# Substitutions in a minibinder against a macro domain-containing protein

The surface covered by the binder comprises the target's N-terminal strand, a helix beside it, and neighbouring strands and loops. The target is a macro domain-containing protein from Enterobacteriaceae, and the minibinder has 65 residues. All structures and outcomes here are computed predictions, untested by experiment.

Target sequence: MLIVTQGDITLFNVDAIVNAASTHLHRGGGVGGAIHRAAGPALLTACRTYIRQHGRIRTGDAVLTPAGHLPCRYVIHTVGPHWLFGLRARHQDKLLAKAYYQALMLARENVLQRIAFPCISTGHYFYPHERAARIAINTIIDFLAENGADMDVLCVCYNKRDFRIYQRLLAQAHKPGLVMSPPEIRRPMDM

Starting binder sequence: MRYRLRVSSRDDPGVVYEAEADSAEELARKIDHARRVFRETGLADPSSLRIEVSTDDGRWRLRLA

Initially, the binder's second strand pairs with the target's through a backbone hydrogen bond between binder Val16 and target Val4. The binder's first helix and the following loop cover target Met1, Ile3, Asn13 and nearby residues. Each trial makes substitutions in the binder and is compared with the incumbent, the best design so far.

## Trial 1: V15A

Binder Val15, in the loop before the second strand, only grazes target Ile3, Val4, Thr5 and Phe163. Where V15A is made, predicted affinity climbs. Ala15 packs on target Thr5, and binder Pro13, Val37 and Thr41 gain contacts, although Val16 loses one. The smaller side chain may let the chains settle closer. V15A is carried forward.

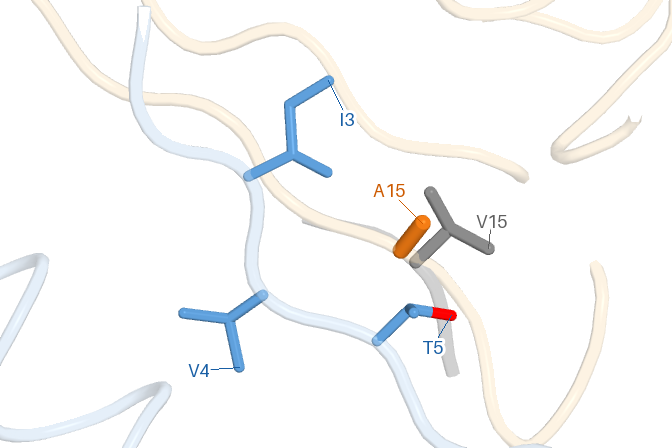
V15A beside target Ile3, Val4 and Thr5, with the old side chain gray, the new one orange and target residues blue. These views use one predicted model apiece and draw its polar contacts as dashes; some don't hold up in repeat predictions, and the text doesn't count them.

## Trial 2: A19L

Binder Ala19, on the second strand, lightly touches target His174. The A19L variant's predicted affinity decreases sharply, and no reliable pose emerges. Leucine may be too bulky for this site, though without a pose that remains conjecture. Ala19 stays.

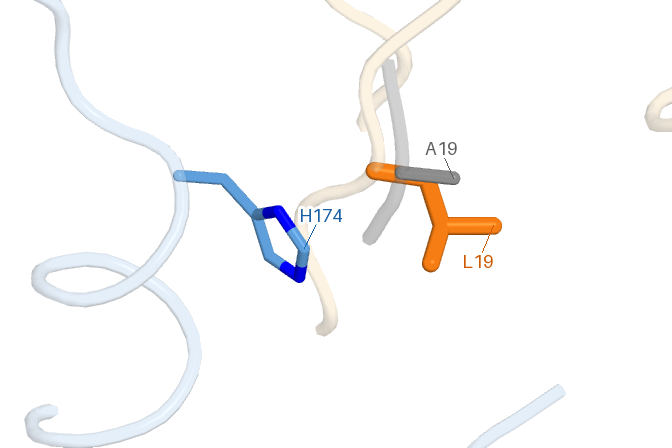
A19L laid onto the earlier pose, near target His174.

## Trial 3: P13G

Consider P13G, which removes a binder loop proline resting on target Gln6. Relative to the incumbent, predicted affinity is raised. Gly13 merely brushes target Gln6 and Phe163, so added packing is an unlikely cause. Glycine's flexibility may instead help the loop follow the target strand. P13G is retained.

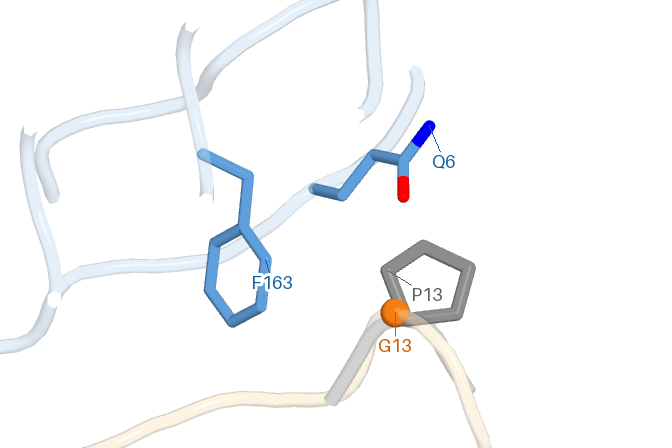
P13G near target Gln6 and Phe163, with the old binder laid onto the new pose.

## Trial 4: E18A

Binder Glu18, on the second strand, lies against Leu170, Ala171 and His174 of the target helix and forms a backbone hydrogen bond to His174. With E18A, modelled affinity is preserved. Alanine keeps that bond and the packing on Leu170 and His174, suggesting that the carboxylate contributes little. The incumbent is unchanged.

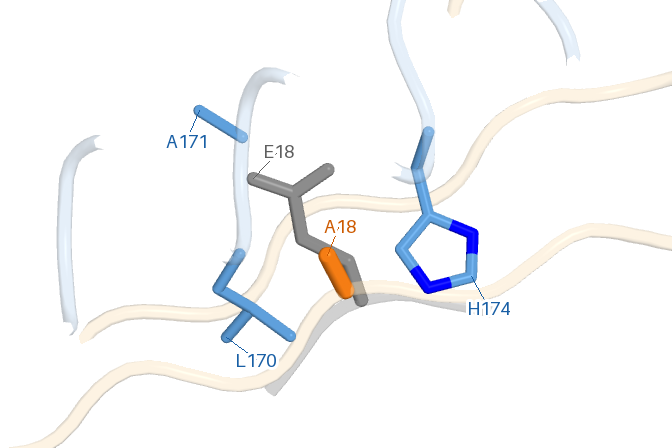
E18A facing target Leu170, Ala171 and His174.

## Trial 5: A15E

Binder Ala15 packs on target Thr5. The A15E variant's computed affinity falls steeply, and its placement is uncertain. A long, charged side chain probably fits poorly where even valine fares worse than alanine. The substitution is discarded.

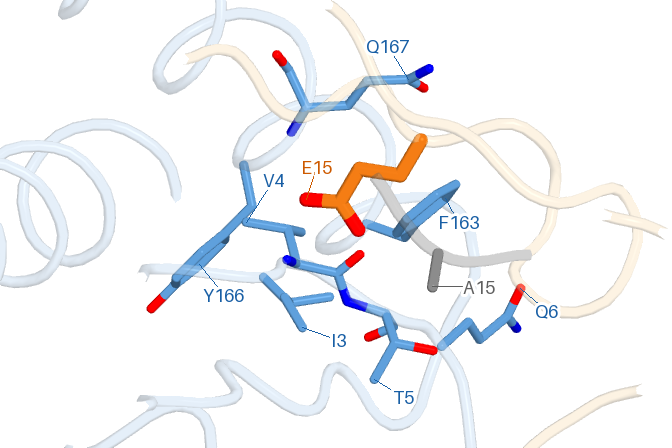
A15E laid onto the earlier pose, among target Ile3 to Gln6, Phe163, Tyr166 and Gln167.

## Trial 6: A15V + F38L + R50K

Consider three substitutions together. Binder Ala15 touches target Thr5, Phe38 in the first helix touches target Ile3, and Arg50 in the third strand has no stable contact. Predicted affinity is greatly lowered. The pose shifts: Val15 only skims target Gln167, Leu38 still meets Ile3, Lys50 makes no lasting contact, and binder Arg4 loses target Lys175. Trial 1 makes valine a suspect, but the effects cannot be separated. None is kept.

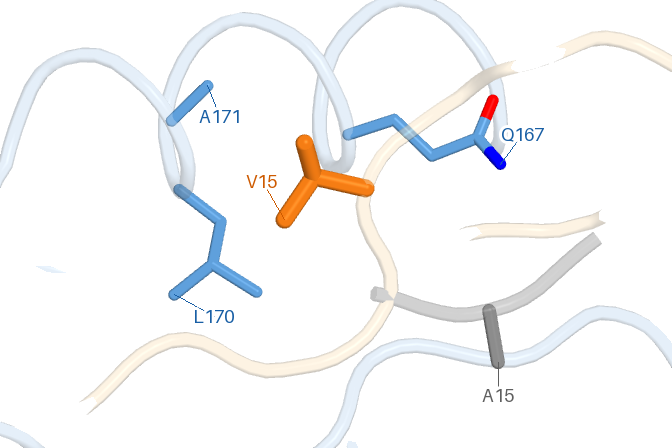
A15V near target Gln167, Leu170 and Ala171, with the old binder laid onto the new pose.

## Trial 7: T41H

Binder Thr41, in the first helix, packs on target Leu154 and shares a backbone hydrogen bond with target Asn13. Where T41H is made, predicted affinity drops severely, with no dependable pose. The imidazole ring may be too large where the backbones approach so closely. Thr41 remains.

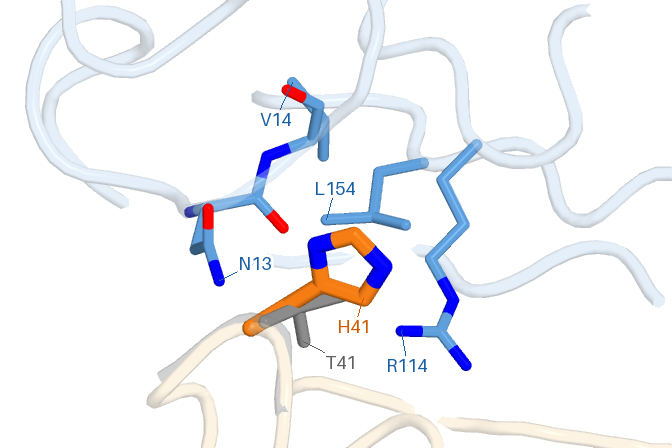
T41H laid onto the earlier pose, beside target Asn13, Val14, Arg114 and Leu154.

## Trial 8: R61T

Binder Arg61, in the C-terminal loop, has no persistent contact with the target. The R61T variant's expected affinity is maintained. The pose shifts, but threonine also finds no steady partner, consistent with a position outside the interface. The incumbent stands.

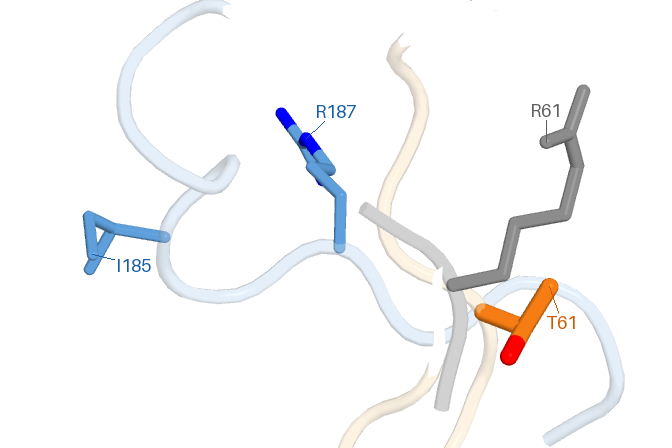
R61T with target Ile185 and Arg187.

## Trial 9: R63Y

Consider R63Y, at another residue of that binder loop without stable target contacts. Predicted affinity is neither raised nor lowered. Tyrosine likewise engages nothing consistently, which probably explains the indifference to exchanging a charge for a ring. Arg63 is kept.

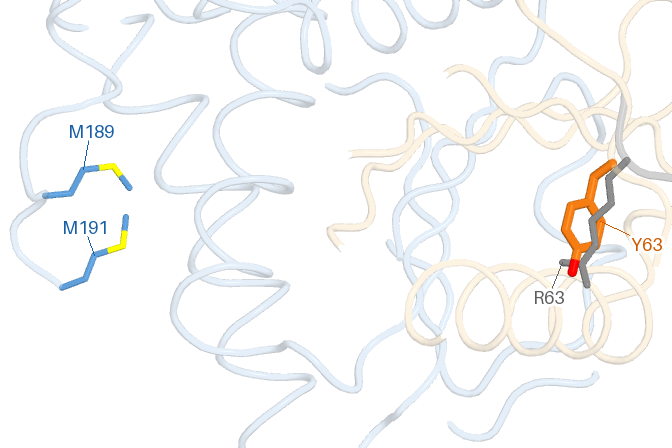
R63Y with target Met189 and Met191.

## Trial 10: L64R

Binder Leu64, the penultimate residue, also lacks a lasting target contact. Where L64R is made, predicted affinity rises. Arg64 has no such contact either, so the interface does not explain the gain. L64R enters the incumbent.

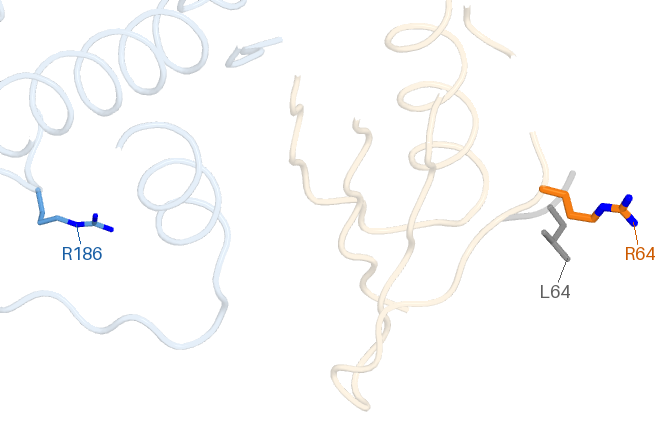
L64R with target Arg186.

## Trial 11: Y17S

Binder Tyr17, on the second strand, rests on target Met1. The Y17S variant's predicted affinity decreases greatly, and no trustworthy pose is obtained. In this sequence, the ring's packing may be needed to hold the strand in place. Tyr17 is retained.

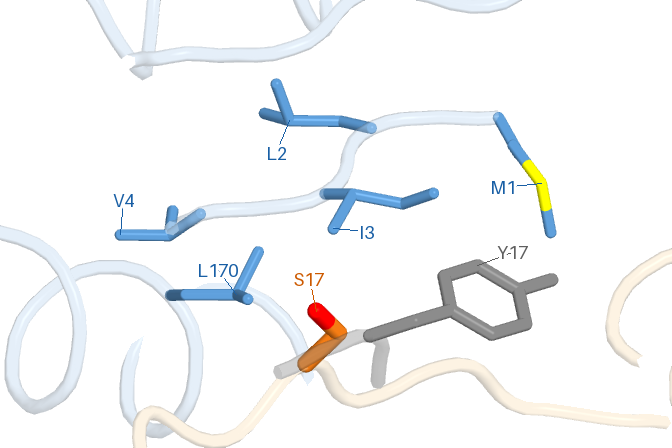
Y17S laid onto the earlier pose, near target Met1 to Val4 and Leu170.

## Trial 12: E40D

Consider E40D, in the binder's first helix. Glu40 packs against target Arg114, forms a salt bridge with it, and makes a backbone hydrogen bond to target Asn13. Modelled affinity is essentially unchanged. Aspartate preserves all three interactions, so the shorter acid apparently reaches far enough. The incumbent keeps Glu40.

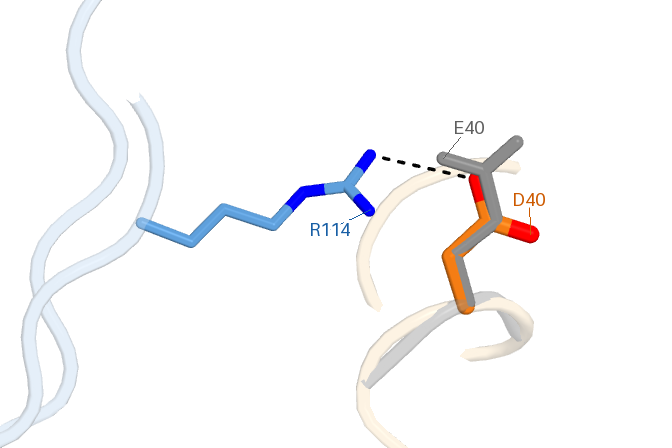
E40D beside target Arg114.

## Trial 13: L43P

Binder Leu43, in the loop after the first helix, sits on a largely hydrophobic patch of target Ile3, Thr5, Phe12 and Leu154. With L43P, predicted affinity plunges and the complex cannot be modelled with confidence. Proline probably fails to fill the patch and may distort the loop. It is not adopted.

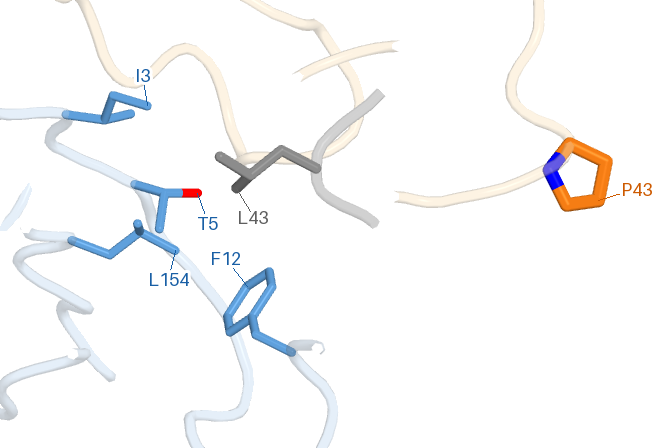
L43P laid onto the earlier pose, against target Ile3, Thr5, Phe12 and Leu154.

## Trial 14: R63Y

R63Y is tried again, now beside binder Arg64, with Arg63 still lacking a stable target contact. The variant's computed affinity is maintained. Tyr63 again finds no regular partner, so the new neighbour appears to make no difference. The incumbent is unchanged.

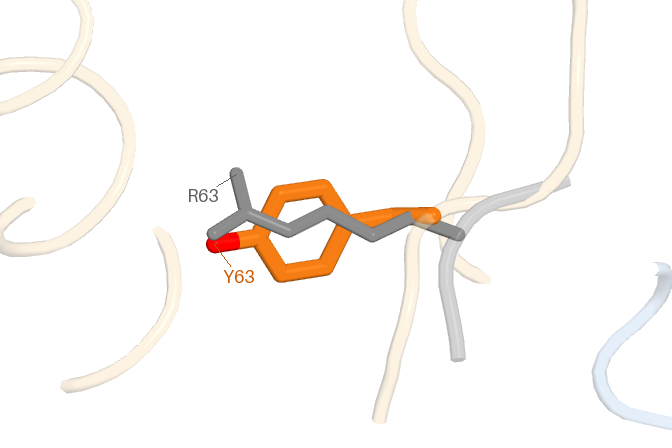
R63Y with the old binder laid onto the new pose and no target residue close enough to draw.

## Trial 15: E18Y

Consider E18Y, where binder Glu18 meets target Leu170, Ala171 and His174. Relative to the incumbent, predicted affinity is raised. Tyr18 packs on the same residues, although the backbone hydrogen bond to His174 disappears and binder Val16 loses target Gln167. A broad ring plausibly covers this mostly nonpolar helix face better than glutamate or alanine. E18Y is carried forward.

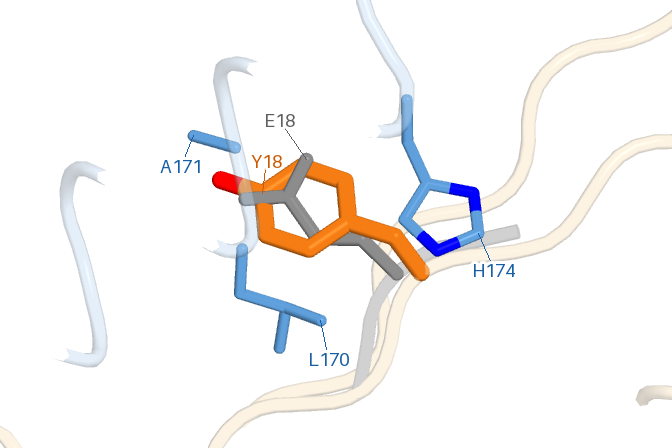
E18Y against target Leu170, Ala171 and His174.

## Trial 16: Y17S

Y17S returns, now next to binder Tyr18, with Tyr17 packing on target Met1 and Ile3. Where it is made here, predicted affinity is preserved. Ser17 hydrogen-bonds to the backbone of target Leu2 and touches Ile3, while binder Ala34 gains target Met1 and binder Glu20 loses target His174. The contrast with trial 11 suggests that Tyr18 anchors the strand enough to make the adjacent ring dispensable. The incumbent nevertheless stands.

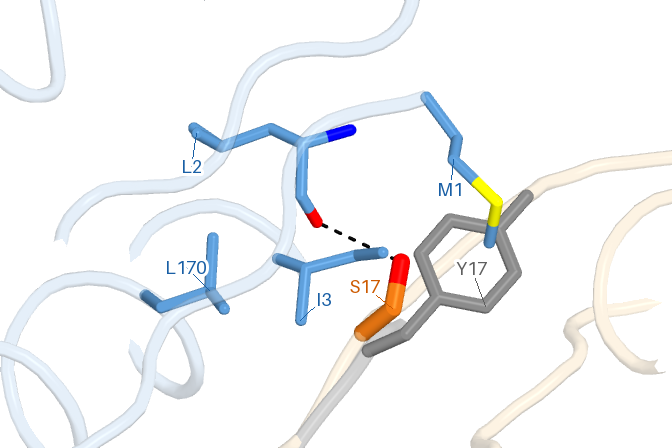
Y17S near target Met1, Leu2, Ile3 and Leu170.

## Trial 17: D12P + Y17S + T55V

Binder Asp12, in a loop, grazes target Lys160; Tyr17 covers target Met1 and Ile3; and Thr55, in the third strand, has no steady contact. The triple variant's predicted affinity increases. Neither Pro12 nor Val55 engages the target consistently, and the contact changes of trial 16 recur. Binder Gly13 gains backbone hydrogen bonds to target Thr5 and Gln6, while binder Ala15 loses its packing on Thr5.

Since Y17S alone is neutral, the gain probably involves the others. Proline might stiffen the loop and valine favors strands, but neither is tested alone. All three are retained.

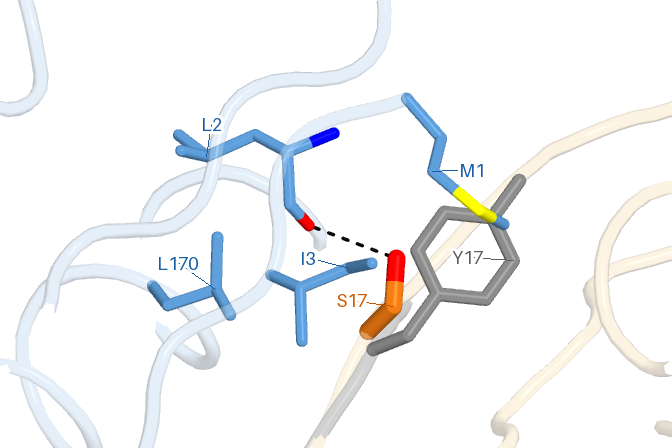
Y17S in the triple variant, near target Met1, Leu2, Ile3 and Leu170.

## Trial 18: R4L + A15L + V37I

Consider three hydrophobic replacements. Binder Arg4, on the first strand, touches target Pro176; Ala15 brushes target Ile3 to Thr5; and Val37, in the first helix, packs on target Met1 and Asp152. Predicted affinity is much lowered. Leu4 keeps Pro176, Leu15 meets Thr5, and Ile37 trades Met1 for target Arg114. The backbone bonds to Thr5 and Gln6 pass from binder Gly13 to Gly14. Bulk at position 15 would fit earlier results, but no single cause is isolated. The set is discarded.

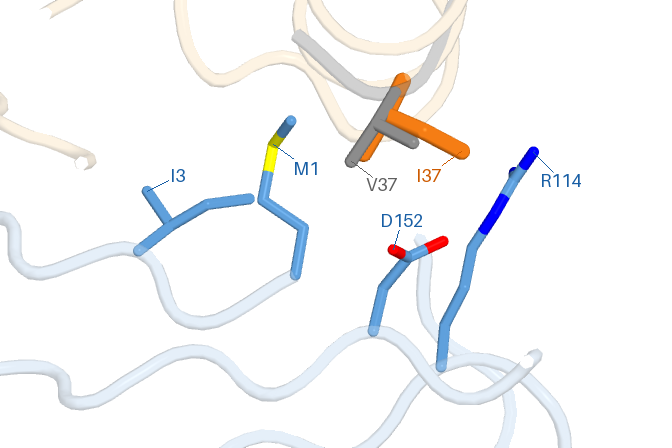
V37I among target Met1, Ile3, Arg114 and Asp152.

## The final design and the target's preferences

The best design is that of trial 17, carrying D12P + P13G + V15A + Y17S + E18Y + T55V + L64R. Its interface is modelled confidently, and its predicted affinity is far above that of the start.

Final binder sequence: MRYRLRVSSRDPGGAVSYAEADSAEELARKIDHARRVFRETGLADPSSLRIEVSVDDGRWRLRRA

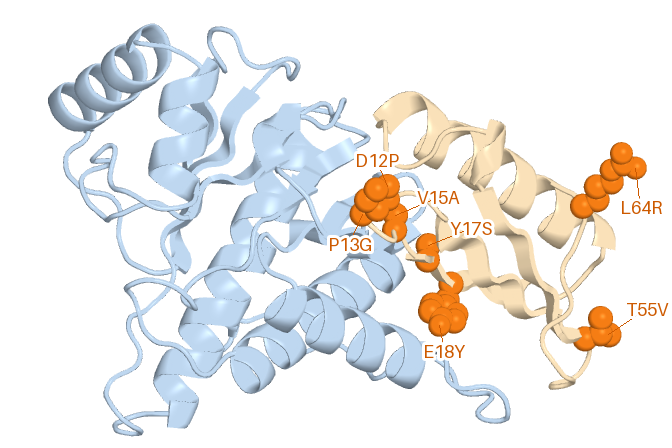
The final complex, with the target pale blue, the binder pale orange and side chains that differ from the start as orange spheres.

The predictions favor a binder that follows the target's N-terminal strand closely, with backbone bonds from binder Gly13 and Val16 and a small side chain at position 15. They favor tyrosine at binder position 18, over target Leu170, Ala171 and His174. With it present, position 17 accepts tyrosine or serine.

Alongside the strand pairing, the predictions favor leucine at binder position 43, on the patch around target Ile3 and Phe12, and compact threonine at 41. Either acid at 40 pairs with target Arg114. Binder Ala34, Val37 and Phe38 add nonpolar cover over target Met1 and Ile3, and binder His33 hydrogen-bonds to target Asp152, though none is varied alone. Arginine at binder position 64 is favored for reasons the contacts do not reveal.

The predictions argue against larger side chains at binder positions 15, 19 and 41, proline at 43, and removing the ring at 17 before position 18 supplies one.